Target, a DUF493 domain-containing protein from Bacteroidia: MEQEKYNKLRYQLMESFSWPSLYMFKFIIPNSDEKVNAIKALFPSETQFSYKTSKDLKFIGITVKKTMESADAVIDIYIKAQSIEGVMML

Starting design, a 69-residue minibinder: GEEEEEEEAFELLLKRLERLAKKYAGDPEFQERLRIILDFLLDEDEGFSPEQAYQKLFVFEILYELKNQ

Modelled complex:
């Protein structure tokens, strides 16, 4: 299953946090409105996003702080974001 | 105290970065991605603690490996 590949990450998340927990996602993507919108679509419409552009203007950093119910909920976001070409996830 | 704990966490972060650079020395794509994320991860305006940065490097490495398998 897709989730089984993520067992190492799940274990680390469960060691690092007591769930539910405020979790901070950081996505770093090529500077593209389309890719920014693809990241935003993973979250509810009321979600607060913070943006920072790299010095050379080639990349946009997107920060999301959200209370997540479980390690699996976090992993679900990473799985969906993984399909965005050029994404670097933190 | 608290200042000593943060300094120790920063030292652990630097050792982690050194280990990643060595482990992936033969992987130019990893090295380029690591360089890029460090501009964001170590930006003082972002307010990351060394401990948070350390944890994020673990996430970064795991997800990189899964993407390339």
């Amino acid at each position: 299953m897709e989730q089984e590949k993520y067992n190492k990450l799940r274990y680390q998340l469960m060691e690092s946090f007591s769930w539910p927990s405020l979790y901070m996602f950081k996505f770093i993507i090529p500077n593209s409105d389309e890719k920014v919108n693809a990241i935003k679509a993973l979250f509810p419409s009321e979600t607060q996003f913070s943006y920072k552009t790299s010095k050379d203007l080639k990349f946009i950093g997107i920060t999301v702080k959200k209370t997540m119910e479980s390690a699996d909920a976090v992993i679900d976001i990473y799985i969906k974001a993984q399909s965005i070409e050029g994404v670097m996830m933190l | 105290g608290e200042e000593e704990e943060e300094e120790e966490a920063f030292e652990l972060l630097l050792k982690r970065l050194e280990r990643l650079a060595k482990k992936y020395a033969g992987d130019p794509e990893f090295q380029e991605r690591l360089r890029i994320i460090l501009d964001f991860l170590l930006d003082e305006d972002e307010g990351f603690s060394p401990e948070q940065a350390y944890q994020k490097l673990f996430v970064f490495e795991i997800l990189y490996e899964l993407k390339n398998q």

The binder's second helix lay across the target's strands, around target I28, F59 and M88. The following loop paired acidic side chains with target K26 and K52, and the third helix ran between the target's first helix and its C-terminal M89 and L90. Residues below are the binder's unless marked as the target's. All structures and binding effects here were predicted by a model, and none was measured.

In the F48M+K56P+V59I mutant, predicted binding was weaker than in the starting design, which remained the running best. K56 had hydrogen-bonded to target Y23 and the backbone of target M24 and L90. Proline lost these bonds and may also have strained the helix. M48 let go of target M24 and K26, while I59 kept valine's partners.

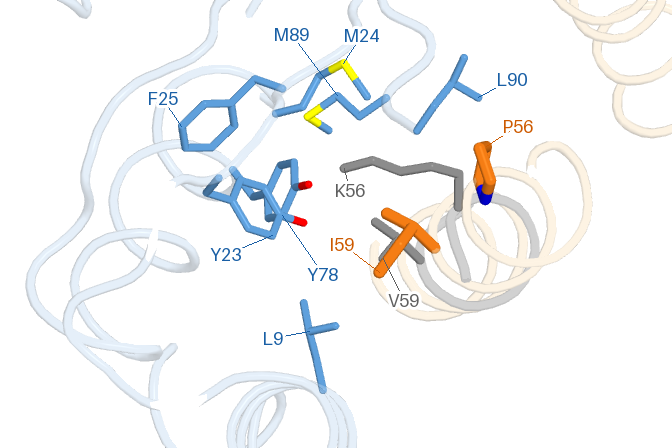
V59I and K56P near target Y23, M24, Y78 and L90, with old side chains gray, new ones orange and target residues blue. The close-ups each come from a single predicted structure, whose polar contacts are dashed; the discussion ignores those that don't recur across predictions.

For the binder carrying R33E+I37E+F60W, modelled association was disfavored relative to the running best. E33 lost arginine's hydrogen bond to the target V87 backbone. E37 put a carboxylate against target I28, M88 and L90, probably a costly place for a charge. W60 stayed on target L90.

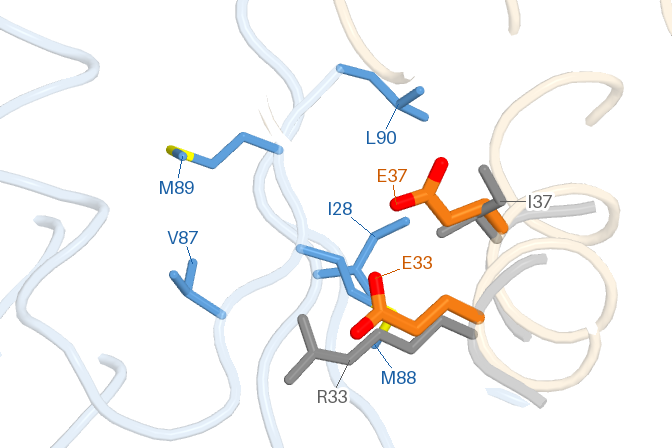
I37E and R33E beside target I28, V87, M88 and L90.

Per the model, R33Y+E46L+I62M probably lowered affinity. Y33 gave up the bond to target V87, and L46 dropped the salt bridge to target K26, although E44 took over that pairing. M62 touched target K8 and L9 as isoleucine had, so the altered polar contacts seemed the likelier cause.

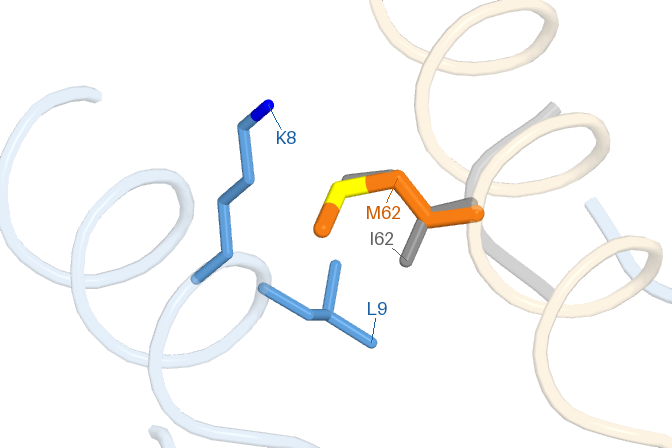
I62M beside target K8 and L9.

All told, the F48L+Q55F mutant was predicted to bind more strongly, and it became the running best. Q55 had only grazed target S16, whereas F55 settled among target Q12, L13, S16, F17 and Y23. L48 kept hold of target M24 and K26. Covering a partly aromatic patch with a ring plausibly explained the gain, though neither edit was tried alone.

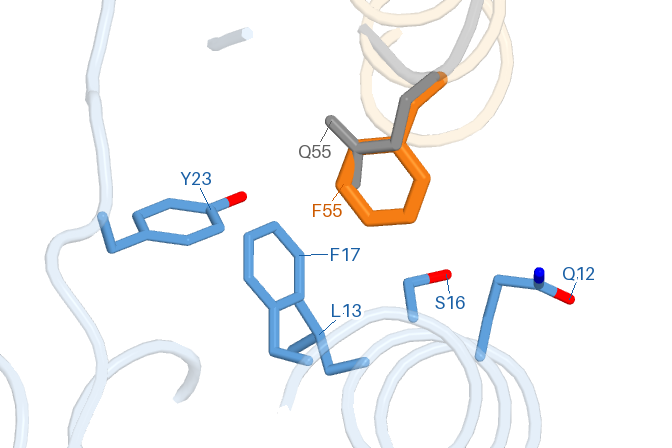
Q55F with target Q12, L13, S16, F17 and Y23.

As a result of F40H+L48H+L63V, computed affinity was lost. F40 had spanned target I28, K52, S54, F59, I60 and G61, but the smaller, more polar histidine reached only target I28 and S54. V63 fell away from target Y78 and Q82. A new hydrogen bond from H48 to target K26 apparently did not compensate.

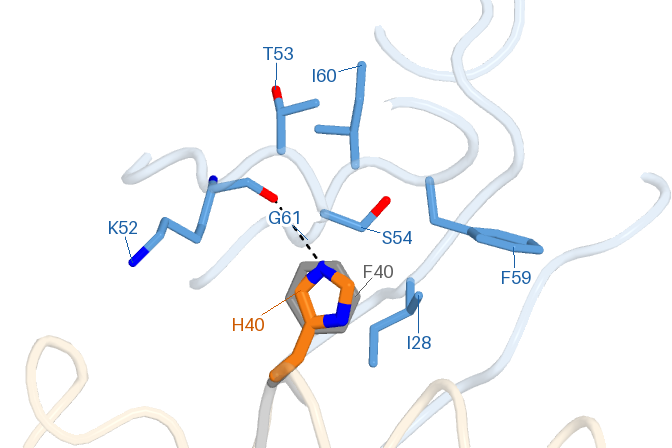
F40H with target I28, K52, S54 and F59.

Mutant R33Q+I37V was classified as affinity-neutral in the prediction and was not carried forward. Q33 lost the bond to target V87 but still rested on target M88. V37 retained target M88 and L90 and added target I28, suggesting that a smaller branched hydrophobe could serve here.

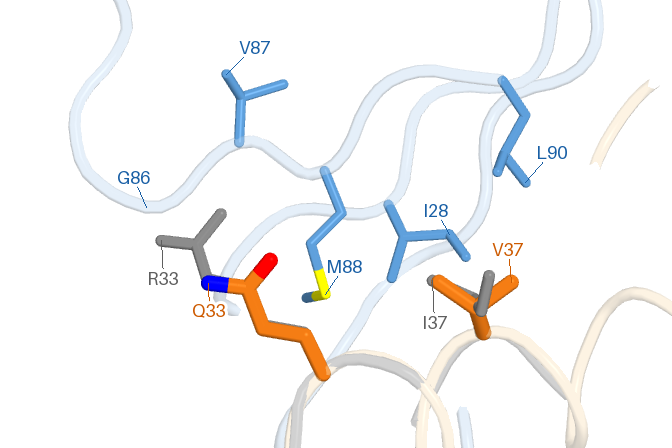
I37V and R33Q near target I28, V87, M88 and L90.

In the F60L+L66V mutant, the modelled interaction was weaker than in the running best. L60 still met target L90, and V66 still met target K5 and Y6. Both side chains had shrunk and may have buried less surface, but the contacts offered no clear explanation.

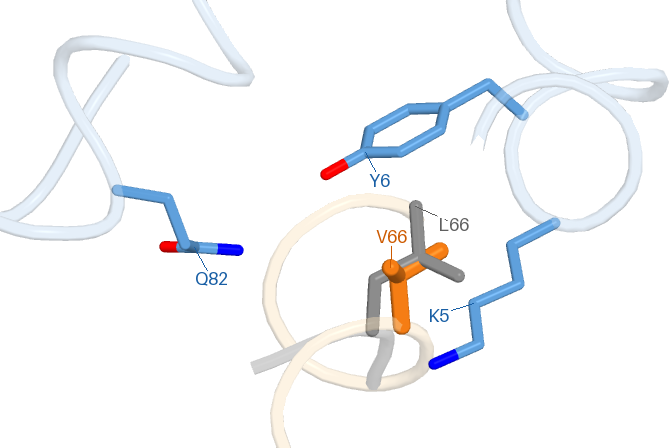
L66V near target K5, Y6 and Q82.

For the binder carrying F40M+L66D, predicted association was heavily disfavored relative to the running best. Methionine missed target F59, I60 and G61, which the flat ring had covered. D66 formed a salt bridge with target K5, but left target Y6 and sat near the like charge of target E2. Lost packing at both sites, along with repulsion, probably added up.

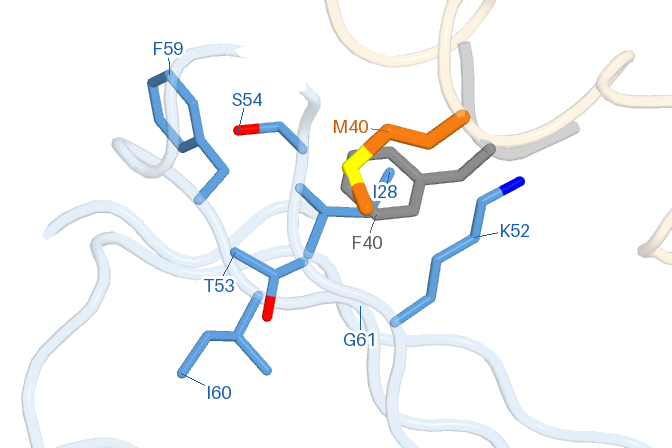
F40M with target I28, K52, F59, I60 and G61.

Per the model, E44K+L66I+K67S probably did not alter affinity, so the running best stood. Position 44 had no lasting target contact with either charge, and I66 preserved leucine's contacts with target K5 and Y6. S67 hardly reached target Q82, suggesting that lysine's contact there mattered little.

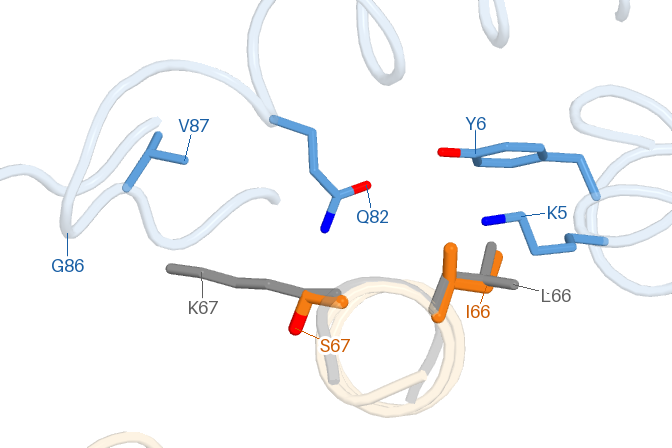
L66I and K67S near target K5, Y6 and Q82.

All told, the R33L+I37M+F40Y mutant was expected to bind more weakly. Y40 added hydrogen bonds to the backbone of target K52, S54 and F59, and M37 extended to target I28. However, L33 could not bond to target V87, and K67 left target Q82. The contacts did not single out the costly edit.

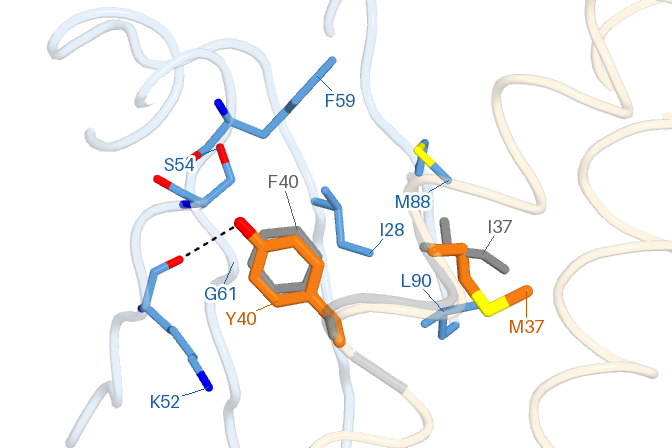
F40Y and I37M with target I28, K52, S54, F59 and M88.

As a result of F55I+L63K, a great deal of predicted affinity was lost. I55 no longer reached target L13 or Y23 as the ring had. K63 hydrogen-bonded to target Y6 and Q82, but placed a charged side chain against target Y78 and M89, where leucine was probably easier to bury.

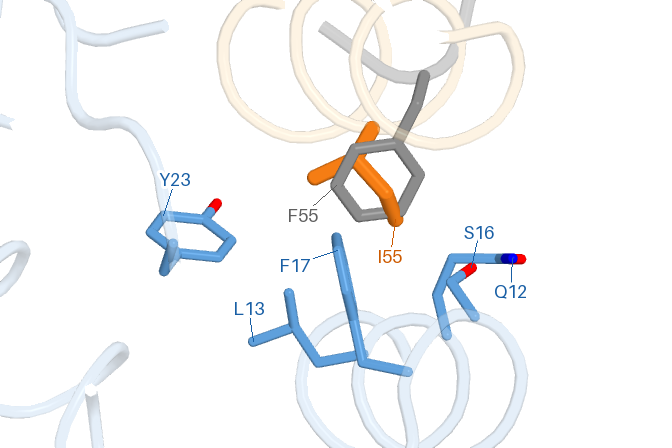
F55I with target Q12, L13, S16, F17 and Y23.

Mutant F40W+K67N+Q69Y was computed to be affinity-neutral and was set aside. W40 covered the same target residues as phenylalanine, consistent with room for a larger ring. N67 hydrogen-bonded to target Q82, while Y69 lost glutamine's contact with target K5.

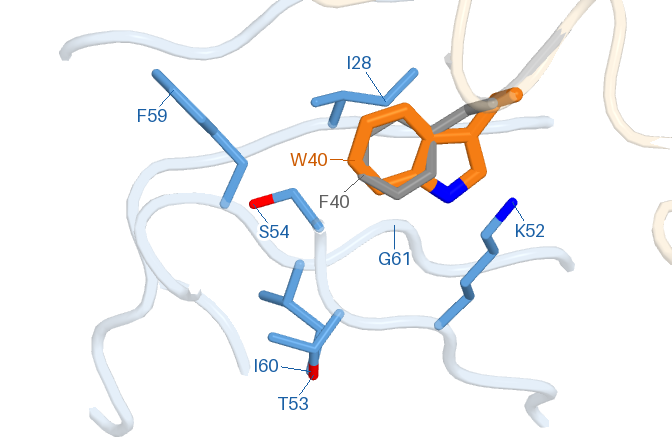
F40W with target I28, K52, S54, F59 and G61.

In the R33M+F40T+F58M mutant, predicted binding was weaker than in the running best. Threonine kept only target I28 from the ring's broad footprint, plausibly the main cost. M33 also lost the bond to target V87, and M58 retained target Q12 but not target K8 or L9.

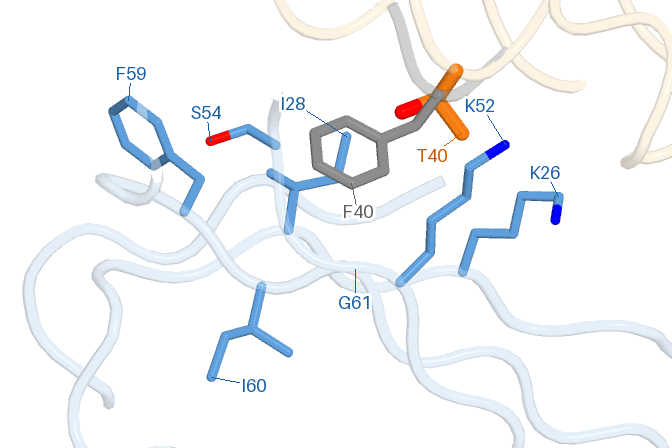
F40T with target I28, K52, S54 and F59.

For the binder carrying D43E+L63Y, computed association was less favorable than for the running best. E43 maintained the salt bridge to target K52. Y63 added contacts with target Y6 and L9, yet I62 slipped off target K8 and K67 off target Q82. The bulky ring may have shifted the helix.

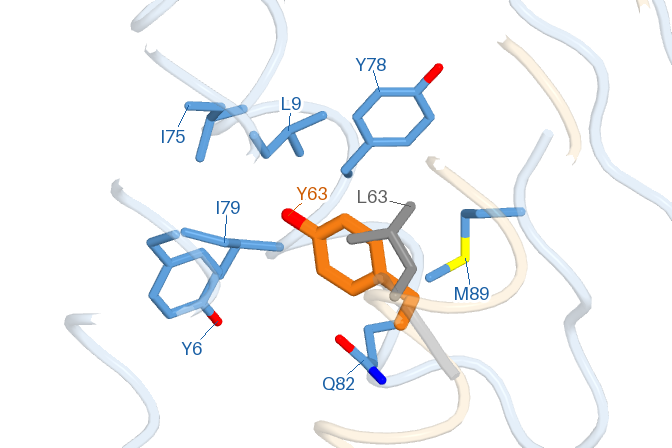
L63Y among target Y6, L9, Y78, Q82 and M89.

Per the model, I37W+L63V probably lowered affinity sharply. Despite its size, W37 lost target M88 and touched only target L90, suggesting a poor fit. V63 again held target M89 alone, apparently too short to reach target Y78 as leucine did.

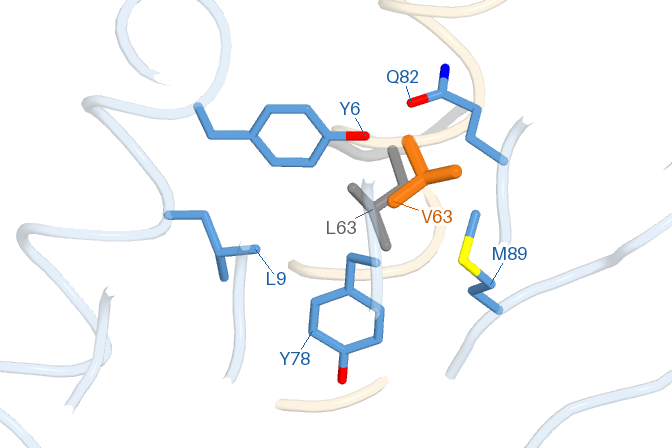
L63V with target Y78, Q82 and M89.

All told, the A21R+F40Y+F58V mutant was predicted to bind more strongly and became the running best. Y40 lay against target I28, K52 and G61 and, unlike phenylalanine, hydrogen-bonded to the backbone of target K52, S54 and G61. Position 21 stayed off the interface, and V58 kept only target Q12. The new bonds were a plausible cause, but F40Y had also appeared in a losing mutant, so the accompanying edits mattered.

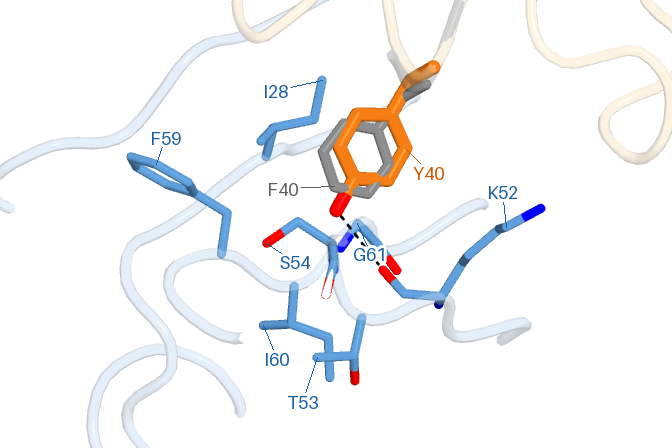
F40Y with target I28, K52, S54 and G61.

As a result of I36A+E46D+L66F, modelled affinity fell below that of the new running best. A36 still touched target F59 and M88, D46 still paired with target K26, and F66 added target Q82. The cost may have been indirect, since I37 lost target I28 and L63 lost target Y6 and L9.

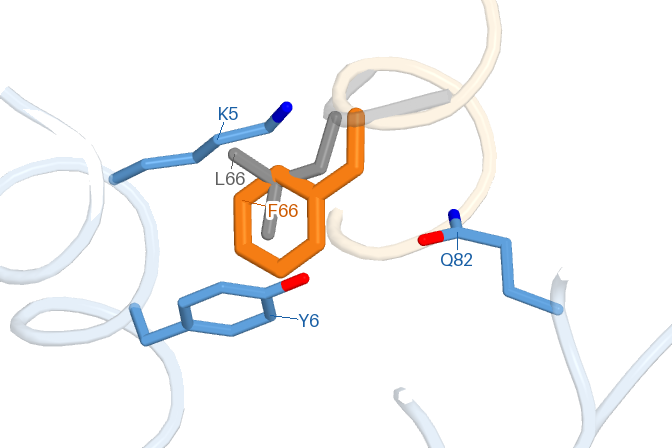
L66F near target K5, Y6 and Q82.

Mutant L41K+E46S was classified as affinity-reducing in the prediction. K41 abandoned leucine's nonpolar contact with target L90, and S46 lost the salt bridge to target K26. E44 paired with that lysine instead, apparently without making up the difference.

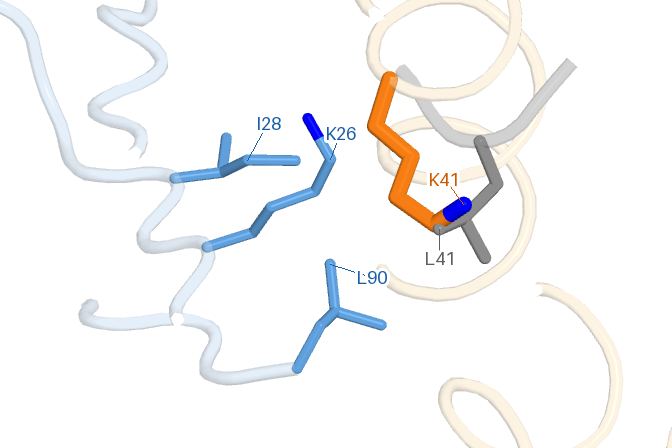
L41K near target K26, I28 and L90.

The best design overall carried A21R+F40Y+F48L+Q55F+F58V and had a confidently predicted interface: GEEEEEEEAFELLLKRLERLRKKYAGDPEFQERLRIILDYLLDEDEGLSPEQAYFKLVVFEILYELKNQ

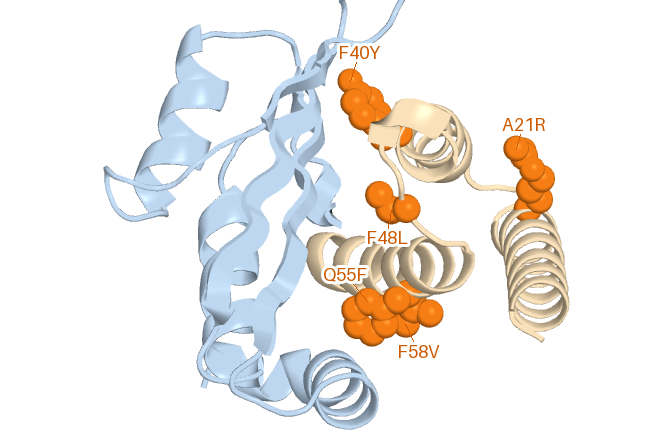
The final complex, with the target pale blue, the binder pale orange and side chains that differ from the start as orange spheres.

The predictions favored two aromatic anchors, as inferred from combined edits. One was phenylalanine at 55, against target L13, F17 and Y23. The other was a large ring at 40 on the target's strands, where tyrosine could also bond to the backbone. Around them, the favored designs kept medium-sized aliphatic side chains: isoleucine or valine at 37, leucine at 41, 48 and 63, and leucine or isoleucine at 66. They also retained the hydrogen bonds of K56 and the salt bridges from D43 and E46 to target K52 and K26. Positions 44, 58, 67 and 69 looked more forgiving.

The predictions disfavored mutants that put charge at 37, 41, 63 or 66, proline at 56, a smaller side chain at either anchor, or tryptophan at 37. Replacing L63 with a shorter or bulkier residue fared poorly too, even when the replacement touched more of the target.